Designing an antibody Fv against 7,8-dihydroneopterin aldolase

Target, the aldolase from Actinomycetes: MVNQGFEGFDRITLTGVEALGYHGVLPSERENGQPFIVDVVLHAEIRQAGRTDDLDHTVDYSEVADTIVAAITGQPLNLIEALAQRIAESIFALESATRTNVSVVEVTVHKPQAPINVPFSDVSVTIVRVR

Starting Fv: VH: DVQLQESGPSLVKPSQTLSLTCSVTGDSISNNAWSWIRKFPGNRLEYMGYVLNLDRARYNPSLKSRISITRDTSKNQYYLDLNSVTTEDTATYYCANVGGRYWGQGTLVTVSA VL: DIVLTQSPATLSVTPGNSVSLSCRASQSVGGSLHWYQQKSHESPRLLIKATSTLLSGIPSRFSGSGSGTDFTLSINSVETEDFGMYFCQQQYGFPFTFGGGTKLEIK

Structure prediction before any mutation:
């Protein structure tokens, strides 16, 4: 078996989508909120978009960004793993993602202001979801 | 109990840089995201930007490259620098956390010749 | 930028009466709409976050409602301490923006 699933898809990367959210388990997180930063990588069939220069043959990057912001600013969740899962599910539900056969969504959620008692630079979770 | 206090000049000449300090007590600045907000004469509020850990900052596009927000964890302070000011930058400047629970008392900065 | 339009600009009320303040967004902000009170010579005070969540220490006569583009701050039985400016703020899209304010004053 050749590594066909890996080689058969192009990738779309959207980095650094940032919004204020209230995710977390602590009362202070639910009260104060904090910015979350999200990166996504979509594995999709976009060869036709490259050949035709047609927006209808690719993923709508604005829709993806709006989906991420809606998840970050939405109803609070306890875990950034759950936020990442919600983002992946929402991206898969986009019409443009279905149209371009998005098969893999990689989501990274950064929580740089996480209330951790030791010095640190960042906390993040990366998930990979396949359909 | 978290408290914020703005400090800096009350009068700045056009074309100069406006520099303000926000001193934070009662918590480490690493535990929140911190912002600058200003109120113009006539009650219009403008969100200027915020700063996170790792010198990550986000700025209102209306301020273009004139704005810089930085922090110093050893002093538990964060700063506003606004370059090339004009009389239109006359406002009361507030430091606040991004979530809006904590605000400084505000400092009026007048830009005039 | 997302524009927030507050109405009315000024609202005169006799203490004891109830009022509603309107905030309308130029596009959907989901539920990411907050309400502040600012009295003369004071800093803004967050009253309600995320449309309807009342902050600790804020009197229960304050409530918020709405979604998407249309939001309301309600004050049931206004007290003399409630007079001042009220601002809405959205934190859905950056830059975050404020409404122009409603002045609540004694009739």
């Amino acid at each position: 078996m050749v590594n066909q699933g890996f080689e058969g898809f192009d990738r779309i990367t959207l980095t650094g989508v940032e919004a204020l959210g209230y995710h977390g388990v602590l009362p202070s997180e639910r009260e104060n909120g904090q910015p979350f930063i999200v990166d996504v990588v979509l594995h999709a069939e976009i060869r036709q978009a490259g050949r035709t220069d047609d927006l209808d043959h690719t993923v709508d990057y604005s829709e993806v960004a709006d989906t991420i912001v809606a998840a970050i600013t939405g109803q609070p969740l306890n875990l950034i793993e759950a936020l990442a899962q919600r983002i992946a599910e929402s991206i898969f539900a986009l019409e443009s993602a279905t149209r371009t056969n998005v098969s893999v969504v990689e989501v990274t959620v950064h929580k740089p202001q996480a209330p951790i008692n030791v010095p640190f630079s960042d906390v993040s979770v990366t998930i990979v979801r396949v359909r | 109990d978290v408290q914020l206090q703005e400090s800096g000049p009350s009068l700045v000449k056009p074309s100069q840089t406006l520099s303000l300090t926000c001193s934070v007590t009662g918590d480490s600045i690493s535990n929140n995201a911190w912002s600058w907000i200003r109120k113009f004469p006539g009650n219009r509020l403008e969100y200027m930007g915020y700063v996170l850990n790792l010198d990550r900052a986000r700025y209102n596009p209306s301020l273009k490259s004139r704005i810089s927000i930085t922090r110093d964890t050893s002093k538990n302070q964060y700063y506003l620098d606004l370059n090339s000011v004009t009389t239109e930058d006359t406002a009361t400047y507030y430091c606040a956390n991004v979530g809006g629970r904590y605000w400084g008392q505000g400092t009026l900065v007048t830009v005039s010749a | 930028d997302i524009v927030l339009t507050q109405s009315p600009a000024t609202l005169s009320v006799t203490p004891g009466n109830s009022v509603s303040l309107s905030c309308r967004a130029s596009q959907s902000v989901g539920g990411s709409l907050h309400w502040y009170q600012q009295k003369s010579h004071e800093s803004p005070r967050l009253l309600i976050k995320a449309t309807s969540t009342l902050l600790s220490g804020i009197p229960s006569r304050f409530s918020g409602s709405g979604s998407g583009t249309d939001f309301t701050l309600s004050i049931n039985s206004v007290e003399t301490e409630d007079f001042g400016m009220y601002f809405c703020q959205q934190q859905y899209g950056f830059p975050f923006t404020f409404g122009g304010g409603t002045k609540l004053e004694i009739k």

The site combined target strands (Glu18 to Leu20, Gln34, Pro35, Ile37), helices (Arg30 to Asn32, Asp66, Val69, Ala70, Thr73) and loops (Tyr22, Gly33, Pro112, Gln113, Phe120, Ser121). HC and LC mark the binder's heavy and light chains, each numbered sequentially. Each trial edited the template, the best design so far. All structures and binding effects here are computed estimates awaiting experimental confirmation.

1. LC Ser32Ala changed a CDR-L1 residue that lay against target Thr73. The edit likely made the Fv a tighter binder, and it entered the template. Alanine kept the contact, while HC Arg56 lost its hold on target Ile37. Dropping a hydroxyl with no hydrogen bond to the target may have made this spot cheaper to bury.

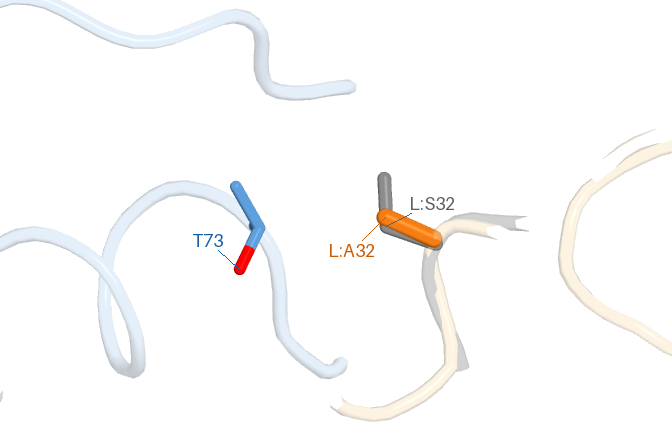
LC Ser32Ala beside target Thr73, with the old side chain gray, the new one orange and target residues blue. Only one of the repeated predictions is pictured each time, with dashes for its possible hydrogen bonds; the text counts only contacts that most of the models share.

2. LC Tyr92His replaced a CDR-L3 ring that rested on target Val69. In predicted binding, the variant fell far short of the template. It could not be placed reliably, so its contacts were unknown. A smaller, more polar ring may have covered the nonpolar valine poorly.

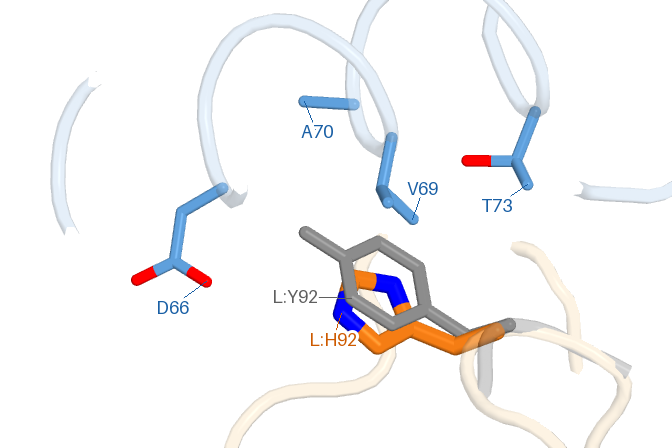
LC Tyr92His laid onto the template's pose, near target Asp66, Val69, Ala70 and Thr73.

3. LC Tyr92Leu put an aliphatic side chain at the same position over target Val69. Modelling suggested that it greatly hindered recognition, and it was dropped. The pose was again uncertain. Hydrophobicity alone seemed insufficient, and both replacements lacked tyrosine's reach and hydroxyl.

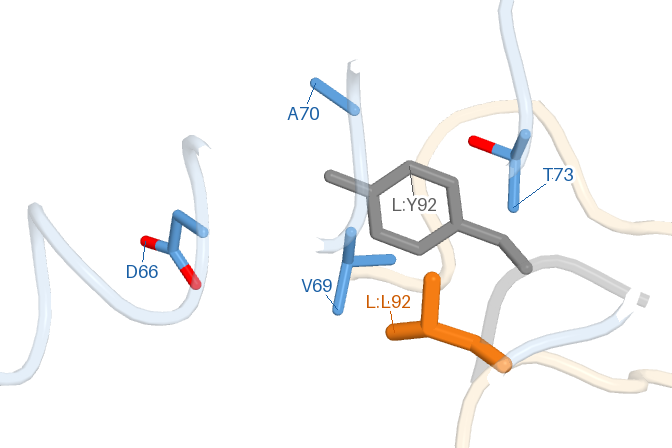
LC Tyr92Leu near target Asp66, Val69, Ala70 and Thr73.

4. HC Tyr50Phe + Arg58Tyr + Tyr102Phe altered CDR-H2 and CDR-H3. Tyr50 had hydrogen-bonded to target Glu18 and packed against Pro35, Arg58 had bonded to the Glu18 backbone, and Tyr102 had grazed target Asn32. The prediction was a large regression from the template, with no dependable pose. Removing a hydroxyl and a positive charge beside Glu18 was a plausible cause, though no edit was tested alone.

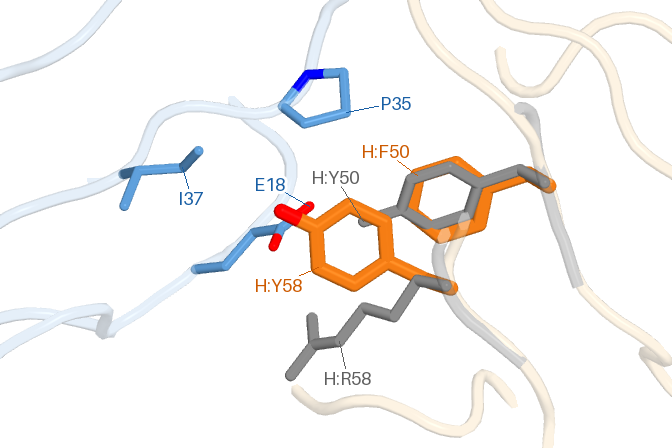
HC Arg58Tyr + Tyr50Phe laid onto the template's pose, near target Glu18, Pro35 and Ile37.

5. HC Leu52Met changed a CDR-H2 residue wedged against target Pro35 and Gln113. With it, the target was expected to be held much more tightly, and the edit was adopted. Methionine kept both contacts and added Pro112. Its longer nonpolar side chain probably spanned the space between strand and loop better.

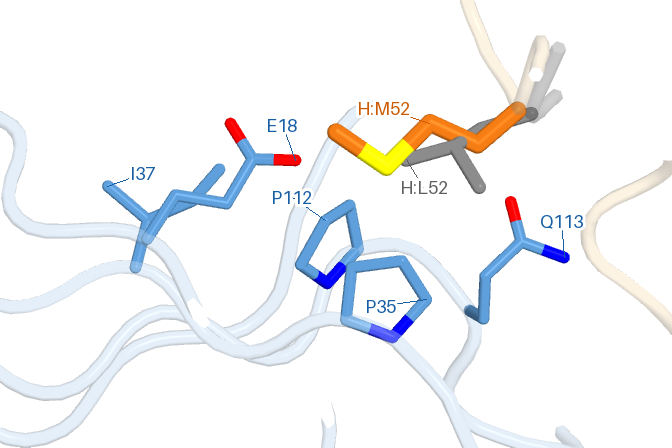
HC Leu52Met among target Glu18, Pro35, Ile37, Pro112 and Gln113.

6. HC Gly100Leu + LC Phe94Leu + LC Phe96Leu edited both CDR3 loops. Phe96 had brushed target Leu20, and the other two had no lasting contact. This variant's computed binding was stronger than the template's, so all three edits were carried forward. LC Leu94 met target Glu18 and LC Leu96 settled on Leu20, while HC Leu100 still had no stable partner.

Elsewhere, HC Tyr50 reached Leu20 and HC Arg58 formed a salt bridge with Glu18. HC Asn53 gained a bond to the Phe120 backbone but lost its side-chain hold on Gln113, and HC Met52 left Pro112. Smaller LC side chains may have let the strand sit closer, but the credit could not be divided.

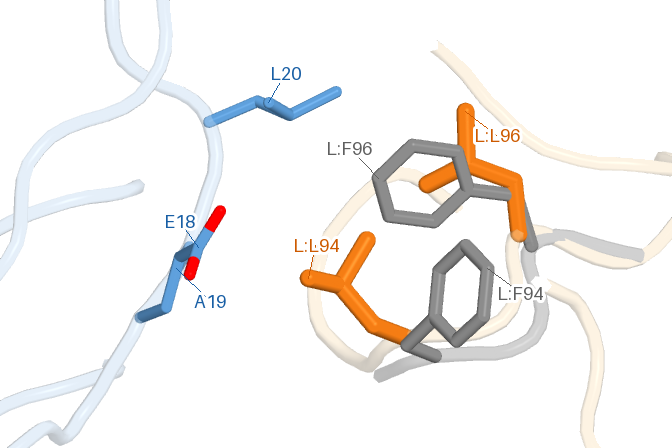
LC Phe94Leu + Phe96Leu beside target Glu18, Ala19 and Leu20.

7. HC Ala33Leu + Arg58Glu + Arg101Asn touched all three heavy-chain CDRs. Ala33 had sat on target Pro35, while Arg58 and Arg101 had formed salt bridges with Glu18 and Glu31 respectively. The set likely made a far looser binder and was discarded. Glu58 put a negative charge beside Glu18, and Asn101 bonded only to the Glu31 backbone. Leu33 spread onto Gln34 and Gln113, and the backbone bonds from HC Ser30 and HC Asn32 to Gln113 disappeared. Repulsion, lost salt bridges and crowding could each have outweighed the few contacts gained.

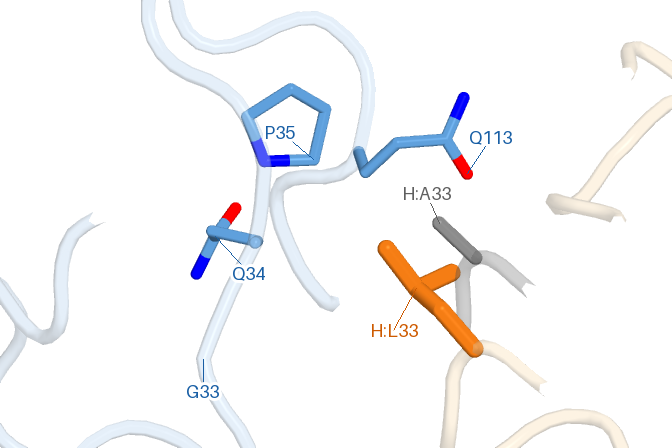
HC Ala33Leu near target Gly33, Gln34, Pro35 and Gln113.

8. HC Ala33Gly removed the CDR-H1 methyl group that touched target Pro35. The variant was predicted to underperform the template. Glycine lost Pro35 and only skimmed Gln113, suggesting that the methyl had filled a small but useful space.

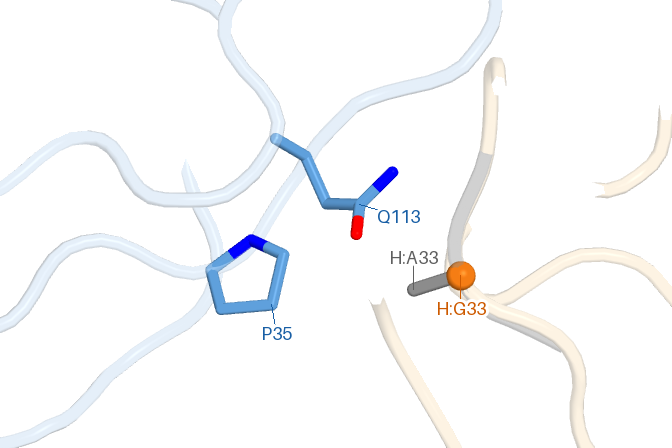
HC Ala33Gly near target Pro35 and Gln113.

9. HC Leu54Met + Arg56Lys + Tyr102Lys changed residues at the rim. Leu54 had leaned on target Ser121, Arg56 had lightly touched Pro112 and Ser121, and Tyr102 by now packed against Glu31 and hydrogen-bonded to it. The model suggested poorer recognition, so the template stayed. Met54 kept Ser121, Lys56 found no steady partner, and Lys102 scarcely reached Glu31 despite its opposite charge. LC Gln91 gained a bond to the Leu20 backbone. Losing the tyrosine's contacts may have mattered most, although that edit was not isolated.

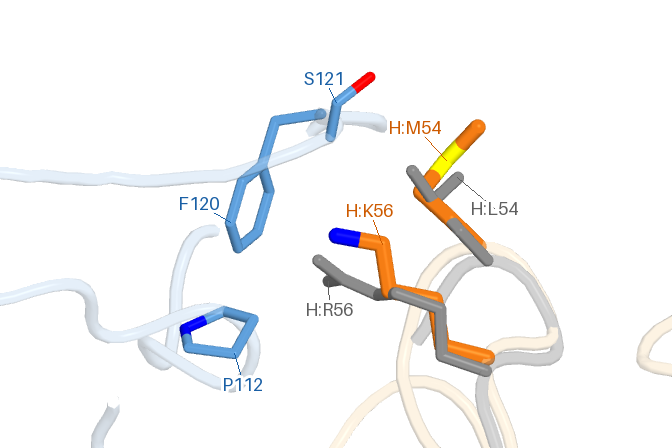
HC Leu54Met + Arg56Lys near target Pro112, Phe120 and Ser121.

10. HC Asn97Asp replaced a CDR-H3 amide that hydrogen-bonded to the backbone of target Asn32. The computed result was a step back from the template. Aspartate lost that bond, and HC Tyr102 let go of Glu31. A carboxylate cannot donate a hydrogen bond, and its charge was probably unwelcome near the target's glutamate.

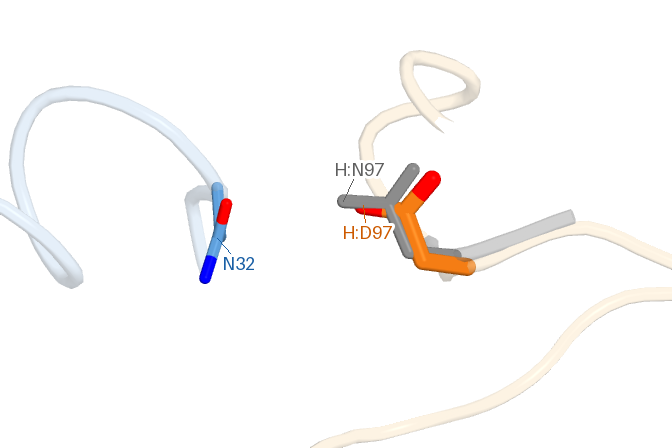
HC Asn97Asp beside target Asn32.

11. HC Arg101Lys exchanged the CDR-H3 partner in the salt bridge with target Glu31. The target was expected to be held about equally tightly, and arginine was retained. Lysine preserved both the packing and the salt bridge, so a long, positive side chain appeared to be enough.

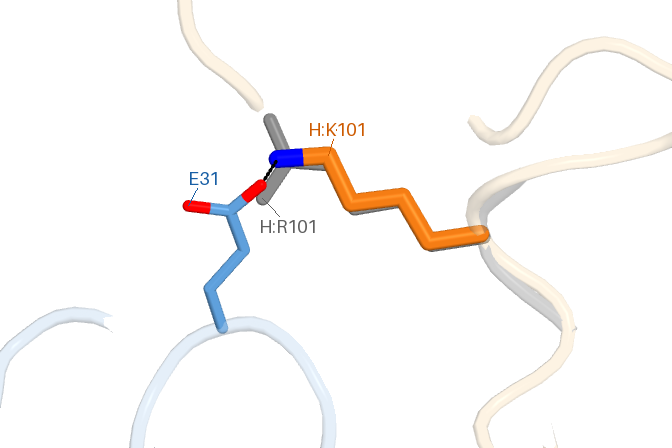
HC Arg101Lys beside target Glu31.

12. HC Tyr50His + Asn53Trp + Gly99Glu altered CDR-H2 and CDR-H3. Tyr50 had contacted target Glu18, Leu20 and Pro35, and Asn53 had hydrogen-bonded to Pro112, Gln113 and Phe120. Gly99 had just reached target Tyr22 and Asn32. Predicted binding was far weaker than the template's, and no trustworthy pose emerged. Tryptophan may have disrupted the loop's hydrogen bonds, but the shorter ring at 50 or the new acid at 99 could also have been responsible.

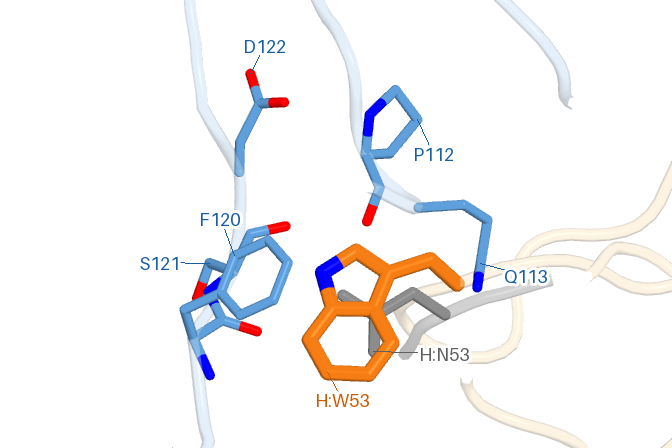
HC Asn53Trp laid onto the template's pose, near target Pro112, Gln113, Phe120, Ser121 and Asp122.

13. HC Ala33Phe put a ring where the methyl met target Pro35. It likely made the Fv a much looser binder than the template. Phenylalanine lay against Gln34 and Gln113 instead. HC Met52 lost Pro35, HC Tyr50 lost Leu20 and HC Ser30 lost its bond to Gln113, although HC Asn53 gained one. Together with the glycine and leucine variants, this suggested room for a methyl and little more.

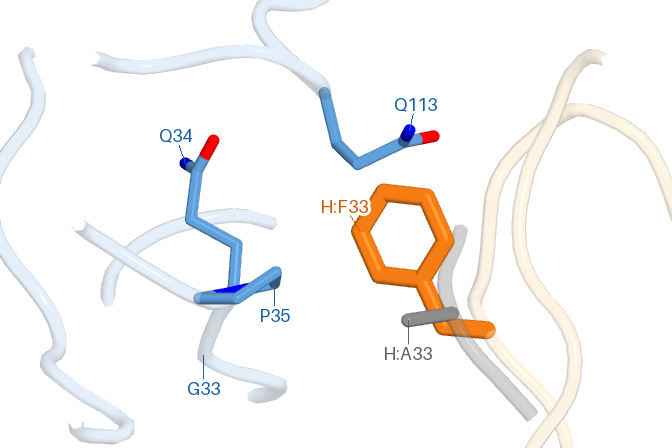
HC Ala33Phe near target Gly33, Gln34, Pro35 and Gln113.

14. HC Met52Phe replaced the side chain touching target Pro35 and Gln113. In the calculation it roughly matched the template, which kept methionine. The ring held Pro35 and traded Gln113 for Pro112, while HC Ala33 lost Pro35 and LC Leu94 gained Leu20. This position seemed to accept either of two nonpolar side chains with more reach than leucine.

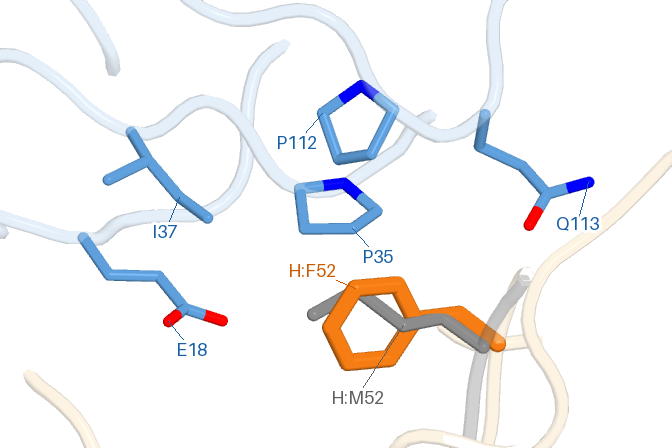
HC Met52Phe among target Glu18, Pro35, Ile37, Pro112 and Gln113.

The best design came from trial 6 and carried HC Leu52Met + Gly100Leu and LC Ser32Ala + Phe94Leu + Phe96Leu. Its interface was modelled with confidence, and its predicted binding was far better than the starting Fv's.

Final Fv: VH: DVQLQESGPSLVKPSQTLSLTCSVTGDSISNNAWSWIRKFPGNRLEYMGYVMNLDRARYNPSLKSRISITRDTSKNQYYLDLNSVTTEDTATYYCANVGLRYWGQGTLVTVSA VL: DIVLTQSPATLSVTPGNSVSLSCRASQSVGGALHWYQQKSHESPRLLIKATSTLLSGIPSRFSGSGSGTDFTLSINSVETEDFGMYFCQQQYGLPLTFGGGTKLEIK

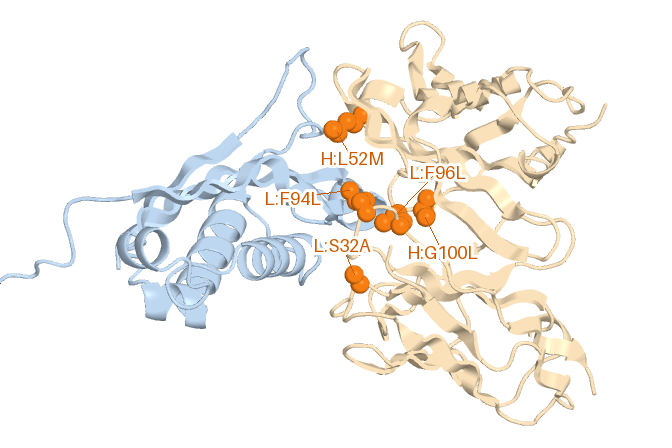
The whole final complex, with the target pale blue, the binder pale orange and side chains that differ from the start as orange spheres.

For this target, the predictions favored closely fitted nonpolar side chains: alanine at HC 33 and methionine or phenylalanine at HC 52 over Pro35, with tyrosine at LC 92 over Val69 and alanine at LC 32. Leucines at LC 94 and 96, beside Glu18 and Leu20, were favored as a set with HC Leu100.

The target's acids were best matched by positive charges and hydrogen-bond donors: HC Tyr50 and Arg58 at Glu18, and arginine or lysine at HC 101 with HC Tyr102 at Glu31. HC Asn53 and Asn97 secured the target's backbone. Support for HC 50, 53, 58 and 102 came only from contacts and combined edits. The predictions argued against acids near the two glutamates, glycine or bulk at HC 33, and histidine or leucine at LC 92.